Student: The target is a bacterial nuclear transport factor 2 family protein: MGAAENKQLIRDMFAELSKGNAQAFLGNMADNVRFTIIGTTKFSGTFNGKPELVNKVLTPLTSQLEGGLTITVDNLIAEGDCVVMQGRGKSTTKAGKSYNNTYCQVFRIANGKVQEITEYLDTELVTAAFGK

The starting minibinder is: MSMDELIKFLIREAKSPERRKFAKEALKYYREDKKELKGDPEELKAYEKSLVKYLKIYFPDLM

Backbone model:
Amino acid sequence: MGAAENKQLIRDMFAELSKGNAQAFLGNMADNVRFTIIGTTKFSGTFNGKPELVNKVLTPLTSQLEGGLTITVDNLIAEGDCVVMQGRGKSTTKAGKSYNNTYCQVFRIANGKVQEITEYLDTELVTAAFGK
Amino acid sequence: MSMDELIKFLIREAKSPERRKFAKEALKYYREDKKELKGDPEELKAYEKSLVKYLKIYFPDLM
């Protein structure tokens, strides 16, 4: 797929996520996707495959949120097989605190599926919201 | 039905070796995470509720 098609794939993924459709978001990832979250927070690390991503990141994160996480996409930049998404999150923890992070996510796409994601974000905010 | 029973059911009924492998890994990770949460029943309940939502994505035909 070319850069324009890759950009559209990512745009569509986040459009579905904004509607609460996590199925579409995960469904566009390869089963062996590599997901890296920068830093040294409790969520940081490299997760290989959907089961690890789900169990070590998505489940513990969303279990601590009231009503889920909304991501607003501010910008998409595509070159070759990579797409960069810049965006803002909006969520509320079960303790009633806001958790509104800022993201830069780098996607690598092959065979019509996301193969790699590297997530850059405000790590201080993660620790403030969820503890160490 | 307990989370262990649910995931074991998914392992048994998975339509492909690939799906069965996914369910086996999910059981492994669930058991690891359950140990970390055993001291907080409400957090464990919330965790399991979230896990069910994600399992439905992978096993729409069985859940």

How does it sit?

Tutor: Its second helix lies against target K50, P51, E52, N55 and K56. Its third covers target T59, P60 and S63, with binder Y54 against the hydrophobic target residues L26, V54 and L58. Every structure here, and every gain, loss or tie, is a computed estimate rather than a measurement.

Student: The first trial makes the binder swaps S50->L and L51->P. S50 touches target T59 and hydrogen-bonds to the S63 backbone; L51 grazes target V54, N55 and T59. What happens?

Tutor: The pair is computed to be strongly unfavorable. No reliable pose emerges, possibly because proline disrupts the third helix.

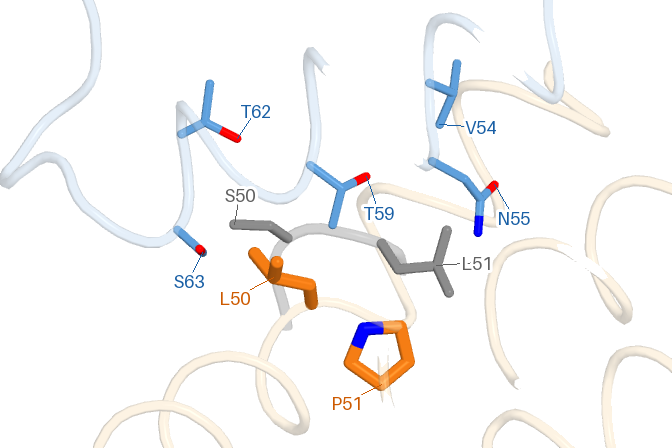
S50->L and L51->P are overlaid on the earlier pose near target N55, T59 and S63, with old side chains gray, new ones orange and target residues blue. In every panel, a dashed line is a polar contact in that particular model; a bond that most other predictions lack is treated as absent in the text.

Student: What about E25->F with A26->P? E25 rests on target P51, and A26 skims target P51 and N55.

Tutor: This is computed to be very unfavorable, leaving the binder's placement uncertain. Another helical proline is suspect, though its effect isn't isolated.

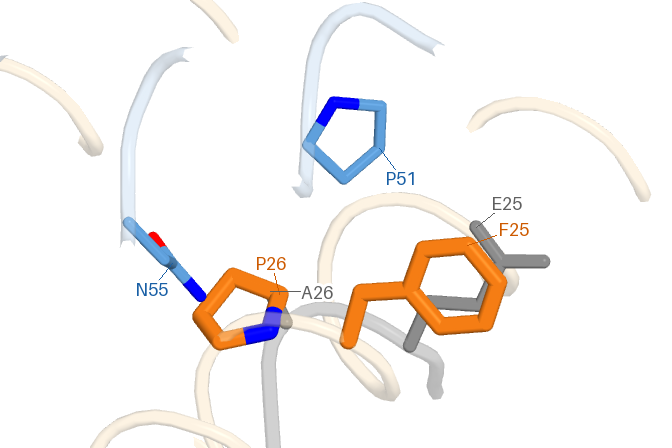
E25F and A26P appear beside target P51 and N55.

Student: And F22->M, where the ring lies against target K50 and P51?

Tutor: It is computed to be neutral, so the start remains the current lead. Methionine keeps those contacts, suggesting that a flexible hydrophobic chain can substitute.

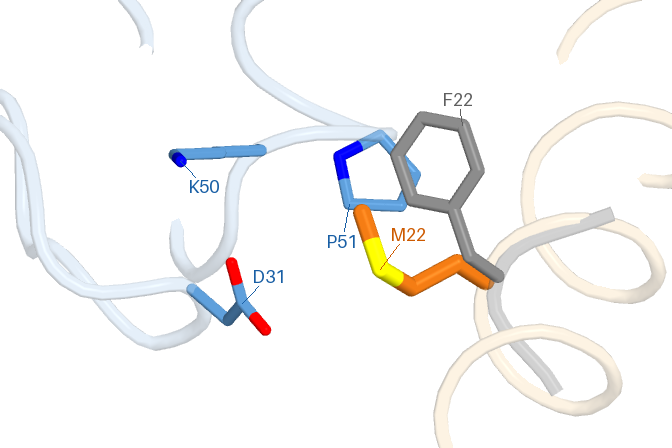
F22->M is shown with target D31, K50 and P51.

Student: How do E18->N and A26->Q fare? E18 sits near the like-charged target D31, and A26 brushes target P51 and N55.

Tutor: Together they are computed to be unfavorable, with no dependable pose. Glutamine may crowd the interface, outweighing any relief of repulsion.

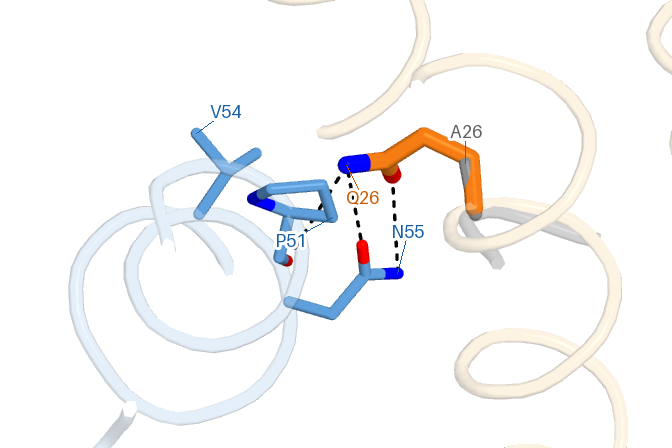
A26->Q appears near target P51, V54 and N55.

Student: Take Y29->I with Y54->F. Y29 covers target P51, E52, N55 and K56; Y54 meets target L26, V54, L58 and T59.

Tutor: The computed effect is neutral. F54 keeps its partners, I29 retains only target N55 and K56, and binder E32 loses its salt bridge to target K56. Gains and losses might cancel.

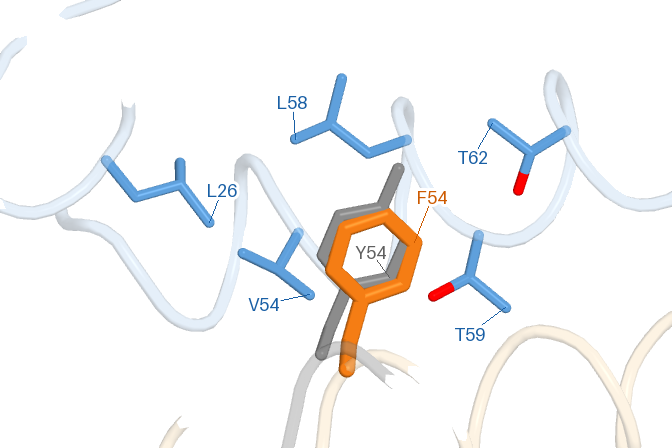
Y54->F is drawn among target L26, V54, L58 and T59.

Student: What of Y47->F? The tyrosine hydrogen-bonds to target N55 and leans on target T59 and P60.

Tutor: It is computed to make little difference. The packing survives without the hydrogen bonds, so the ring probably matters more than its hydroxyl.

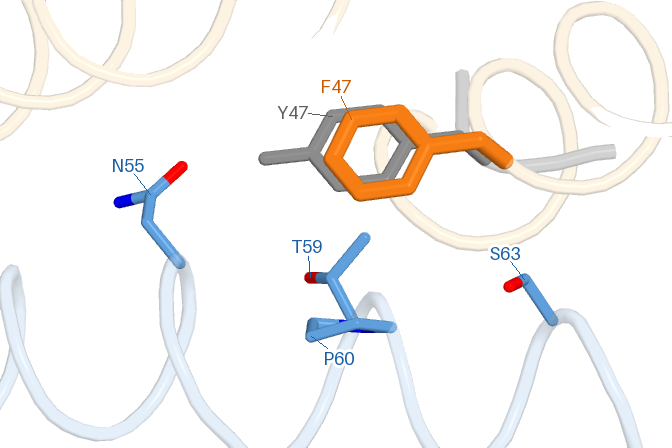
Y47->F is shown beside target N55, T59 and P60.

Student: And S50->H, at the serine touching target T59 and S63?

Tutor: Again the computed result is a tie. Histidine hydrogen-bonds to target T62 and contacts target S63. Binder Y54 also bonds to target T62, and the binder A26 backbone to target N55. The contacts don't explain why nothing is gained.

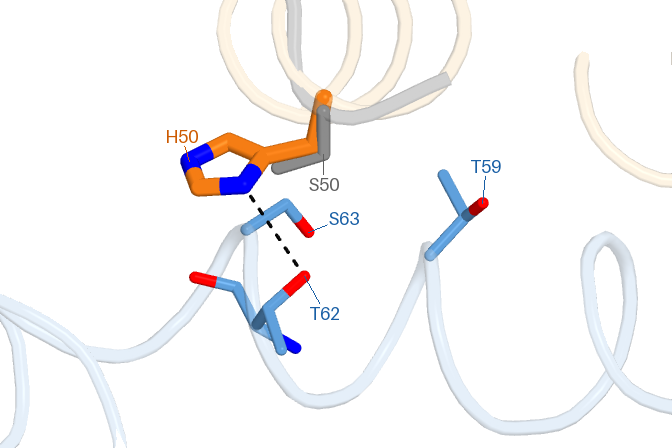
S50->H appears with target T59, T62 and S63.

Student: Next come F22->I and Y30->W. F22 contacts target K50 and P51, while Y30 just reaches target N55.

Tutor: They are computed to be highly unfavorable, and no trustworthy pose results. Branched isoleucine may fit poorly, or tryptophan may be too bulky.

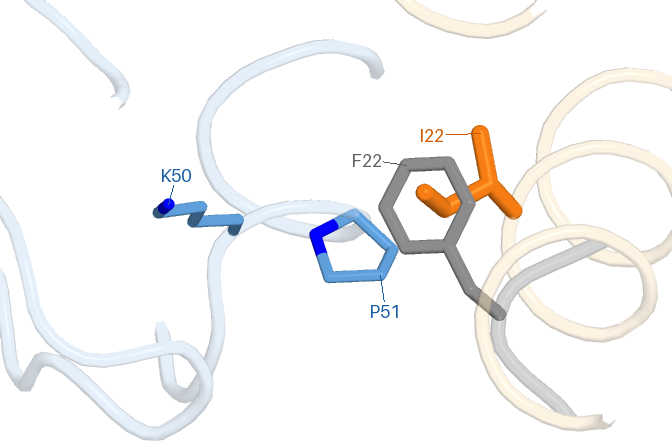
F22->I is drawn against target K50 and P51.

Student: What about Y29->R with I57->H? Y29 lies over target P51, E52, N55 and K56, and I57 over target A22 and Q23.

Tutor: This trial is computed to be far less favorable than the start, which stays the current lead. The pose is unresolved; arginine might repel target K56, or histidine might spoil nonpolar packing.

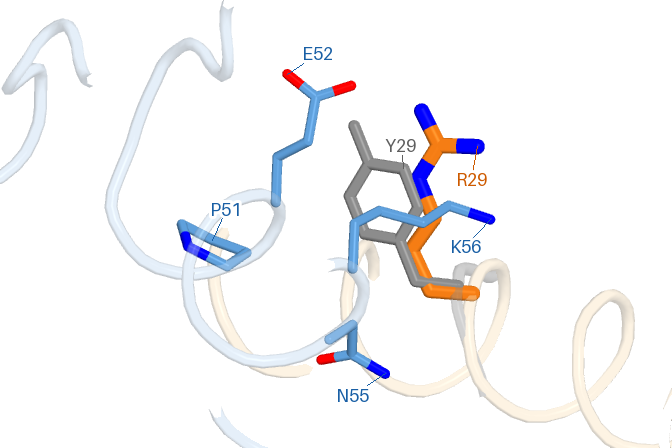
Y29->R is overlaid on the earlier pose beside target P51, E52, N55 and K56.

Student: And A26->S with Y54->F? A26 lightly touches target P51 and N55; Y54 sits against target L26, V54, L58 and T59.

Tutor: The pair is computed to be strongly favorable and becomes the current lead. S26 hydrogen-bonds to target N55 through side chain and backbone, while F54 keeps its packing. Those bonds are a plausible cause, but neither swap is tested alone.

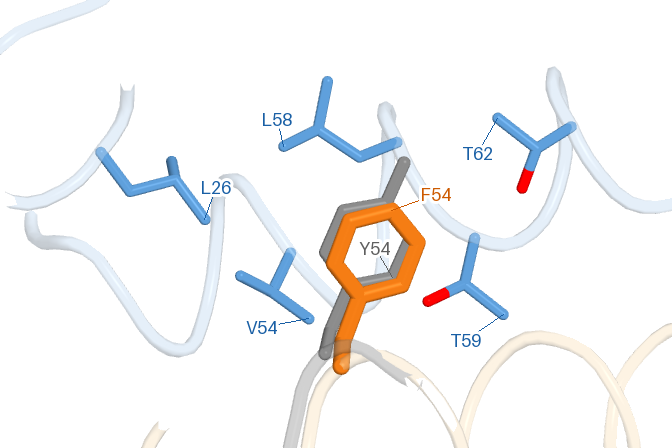
Y54->F appears among target L26, V54, L58 and T59.

Student: On that design, what does S50->A do? The serine still contacts target T59 and bonds to the target S63 backbone.

Tutor: It is computed to be neutral and isn't kept. Alanine preserves the packing without the bond, which therefore seems dispensable.

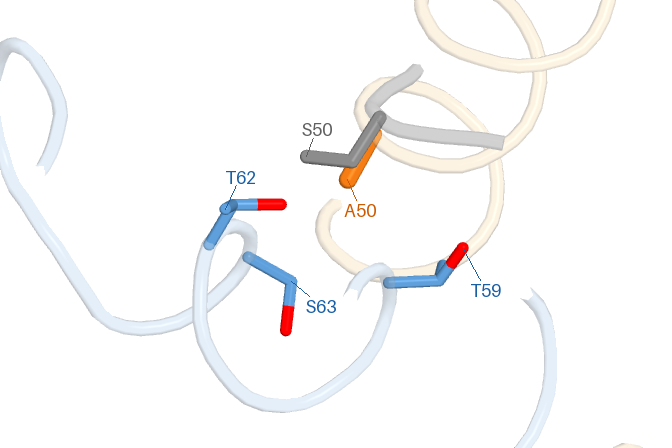
S50->A is shown near target T59, T62 and S63.

Student: Consider D33->M with L51->Q. D33 forms a salt bridge with target K56, and L51 grazes target V54, N55 and T59.

Tutor: This is computed to be favorable, so both join the current lead. Q51 hydrogen-bonds to target N55 and touches target T59, while M33 has no steady partner. Among other shifts, binder F22 gains target V54, binder Y29 leaves target P51, and the binder's S26 backbone bond and E32 salt bridge disappear. Glutamine's amide may suit target N55, though the credit can't be divided.

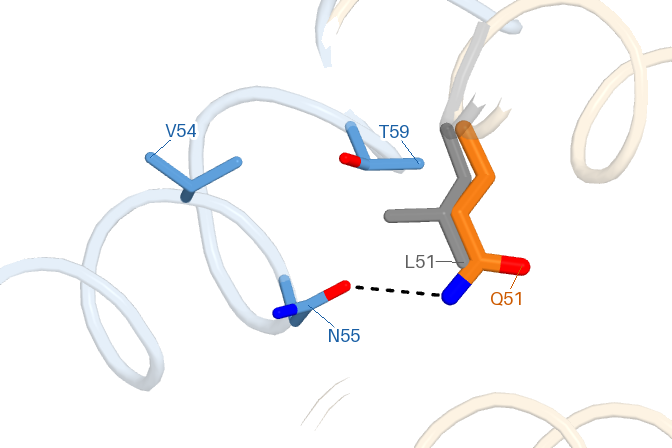
L51->Q is drawn with target V54, N55 and T59.

Student: What about Y29->I alone? The tyrosine now touches target E52, N55 and K56.

Tutor: The swap is computed to be very favorable and is carried forward. Isoleucine keeps the same partners; binder E18 no longer sits close to target D31, and binder F54 loses target L26. A compact side chain may fit better here, but the earlier tie involving this swap suggests a dependence on the surrounding residues.

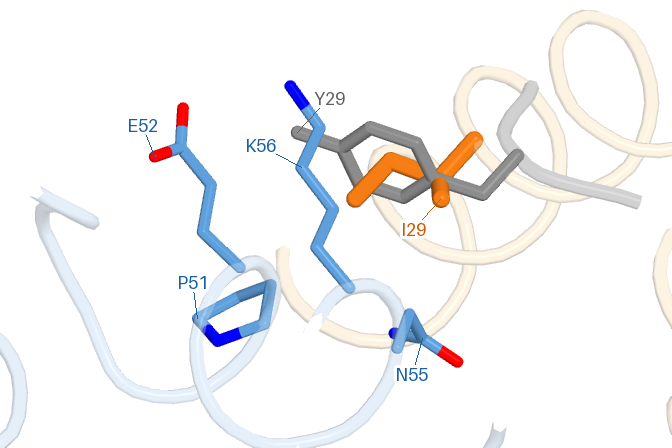
Y29->I appears beside target P51, E52, N55 and K56.

Student: And F22->V, with the ring now on target P51 and V54?

Tutor: That is computed to be sharply unfavorable. Valine keeps only target P51, and binder E18 again approaches target D31. Valine is probably too short to fill the space.

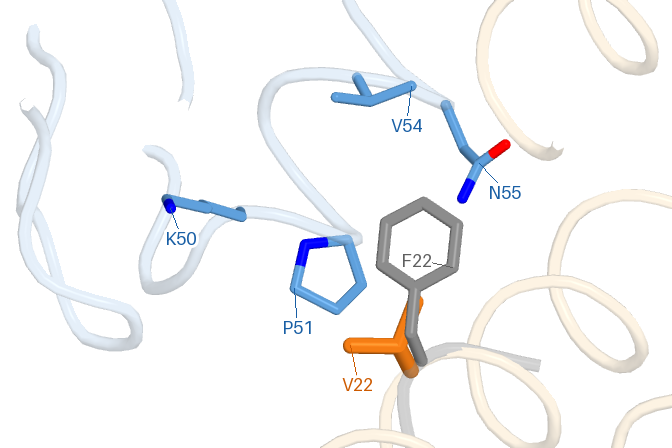
F22->V is shown near target K50, P51 and V54.

Student: How about I29->Y with Y58->F? I29 contacts target E52, N55 and K56, while Y58 only skims target L26, K50 and V54.

Tutor: The combination is computed to be unfavorable. F58 settles against those same neighbors, but Y29 misses target E52. Undoing the helpful isoleucine likely costs more than any added packing returns.

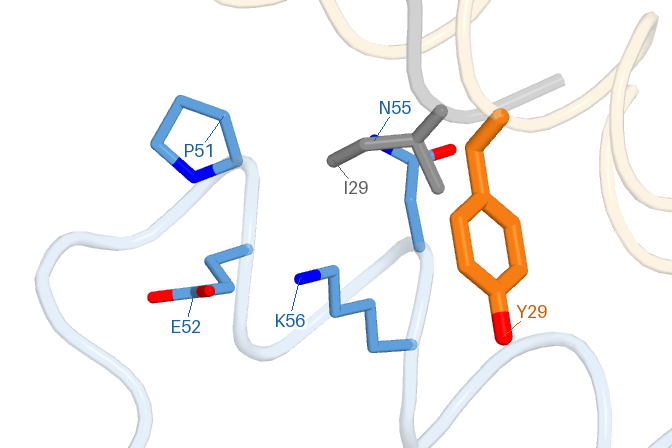
I29->Y is drawn with target P51, E52, N55 and K56.

Student: What does F22->W do, given the phenylalanine's contacts with target P51 and V54?

Tutor: It is computed to be unfavorable, so F22 stays. Tryptophan adds target K50, but binder I57 loses target A22. The larger ring may nudge the binder out of position.

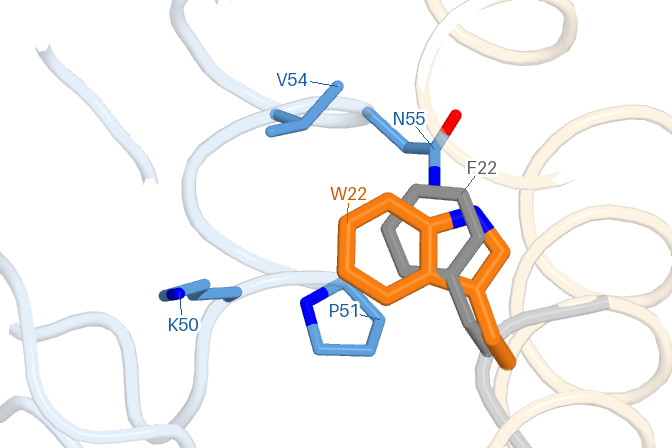
F22->W appears beside target K50, P51 and V54.

Student: Which design comes out best?

Tutor: The one carrying A26->S, Y29->I, D33->M, L51->Q and Y54->F, computed to be far more favorable than the start: MSMDELIKFLIREAKSPERRKFAKESLKIYREMKKELKGDPEELKAYEKSQVKFLKIYFPDLM

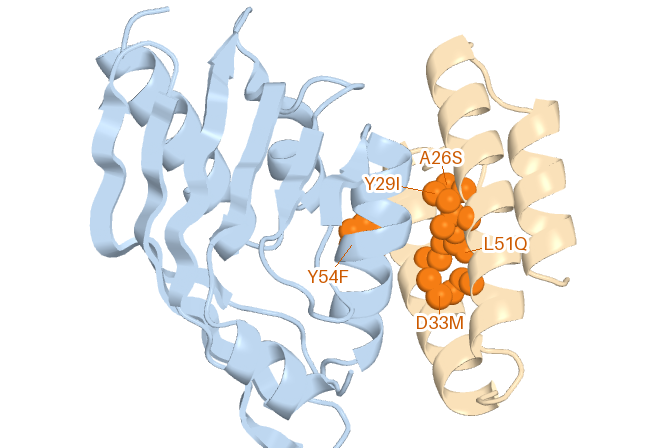
The whole complex shows the target in pale blue and the binder in pale orange, with changed side chains as orange spheres.

Student: So what does this target want from a binder?

Tutor: The predictions favor hydrogen-bonding partners for target N55, surrounded by hydrophobic packing. On the binder, that means a small polar S26 and an amide at Q51, both introduced in paired swaps, with a compact I29 alongside. Binder F54 covers target V54, L58 and T59, an aromatic ring at binder position 47 covers target T59 and P60, and binder I57 meets target A22 and Q23. Binder position 22 suits phenylalanine, or methionine in the starting design, while position 50 tolerates serine, alanine or histidine. Salt bridges to target K56 appear optional.

The predictions disfavor valine or tryptophan at binder position 22. Less certainly, since the evidence comes from paired swaps, they also argue against prolines in the contacting helices and a long side chain at binder position 26.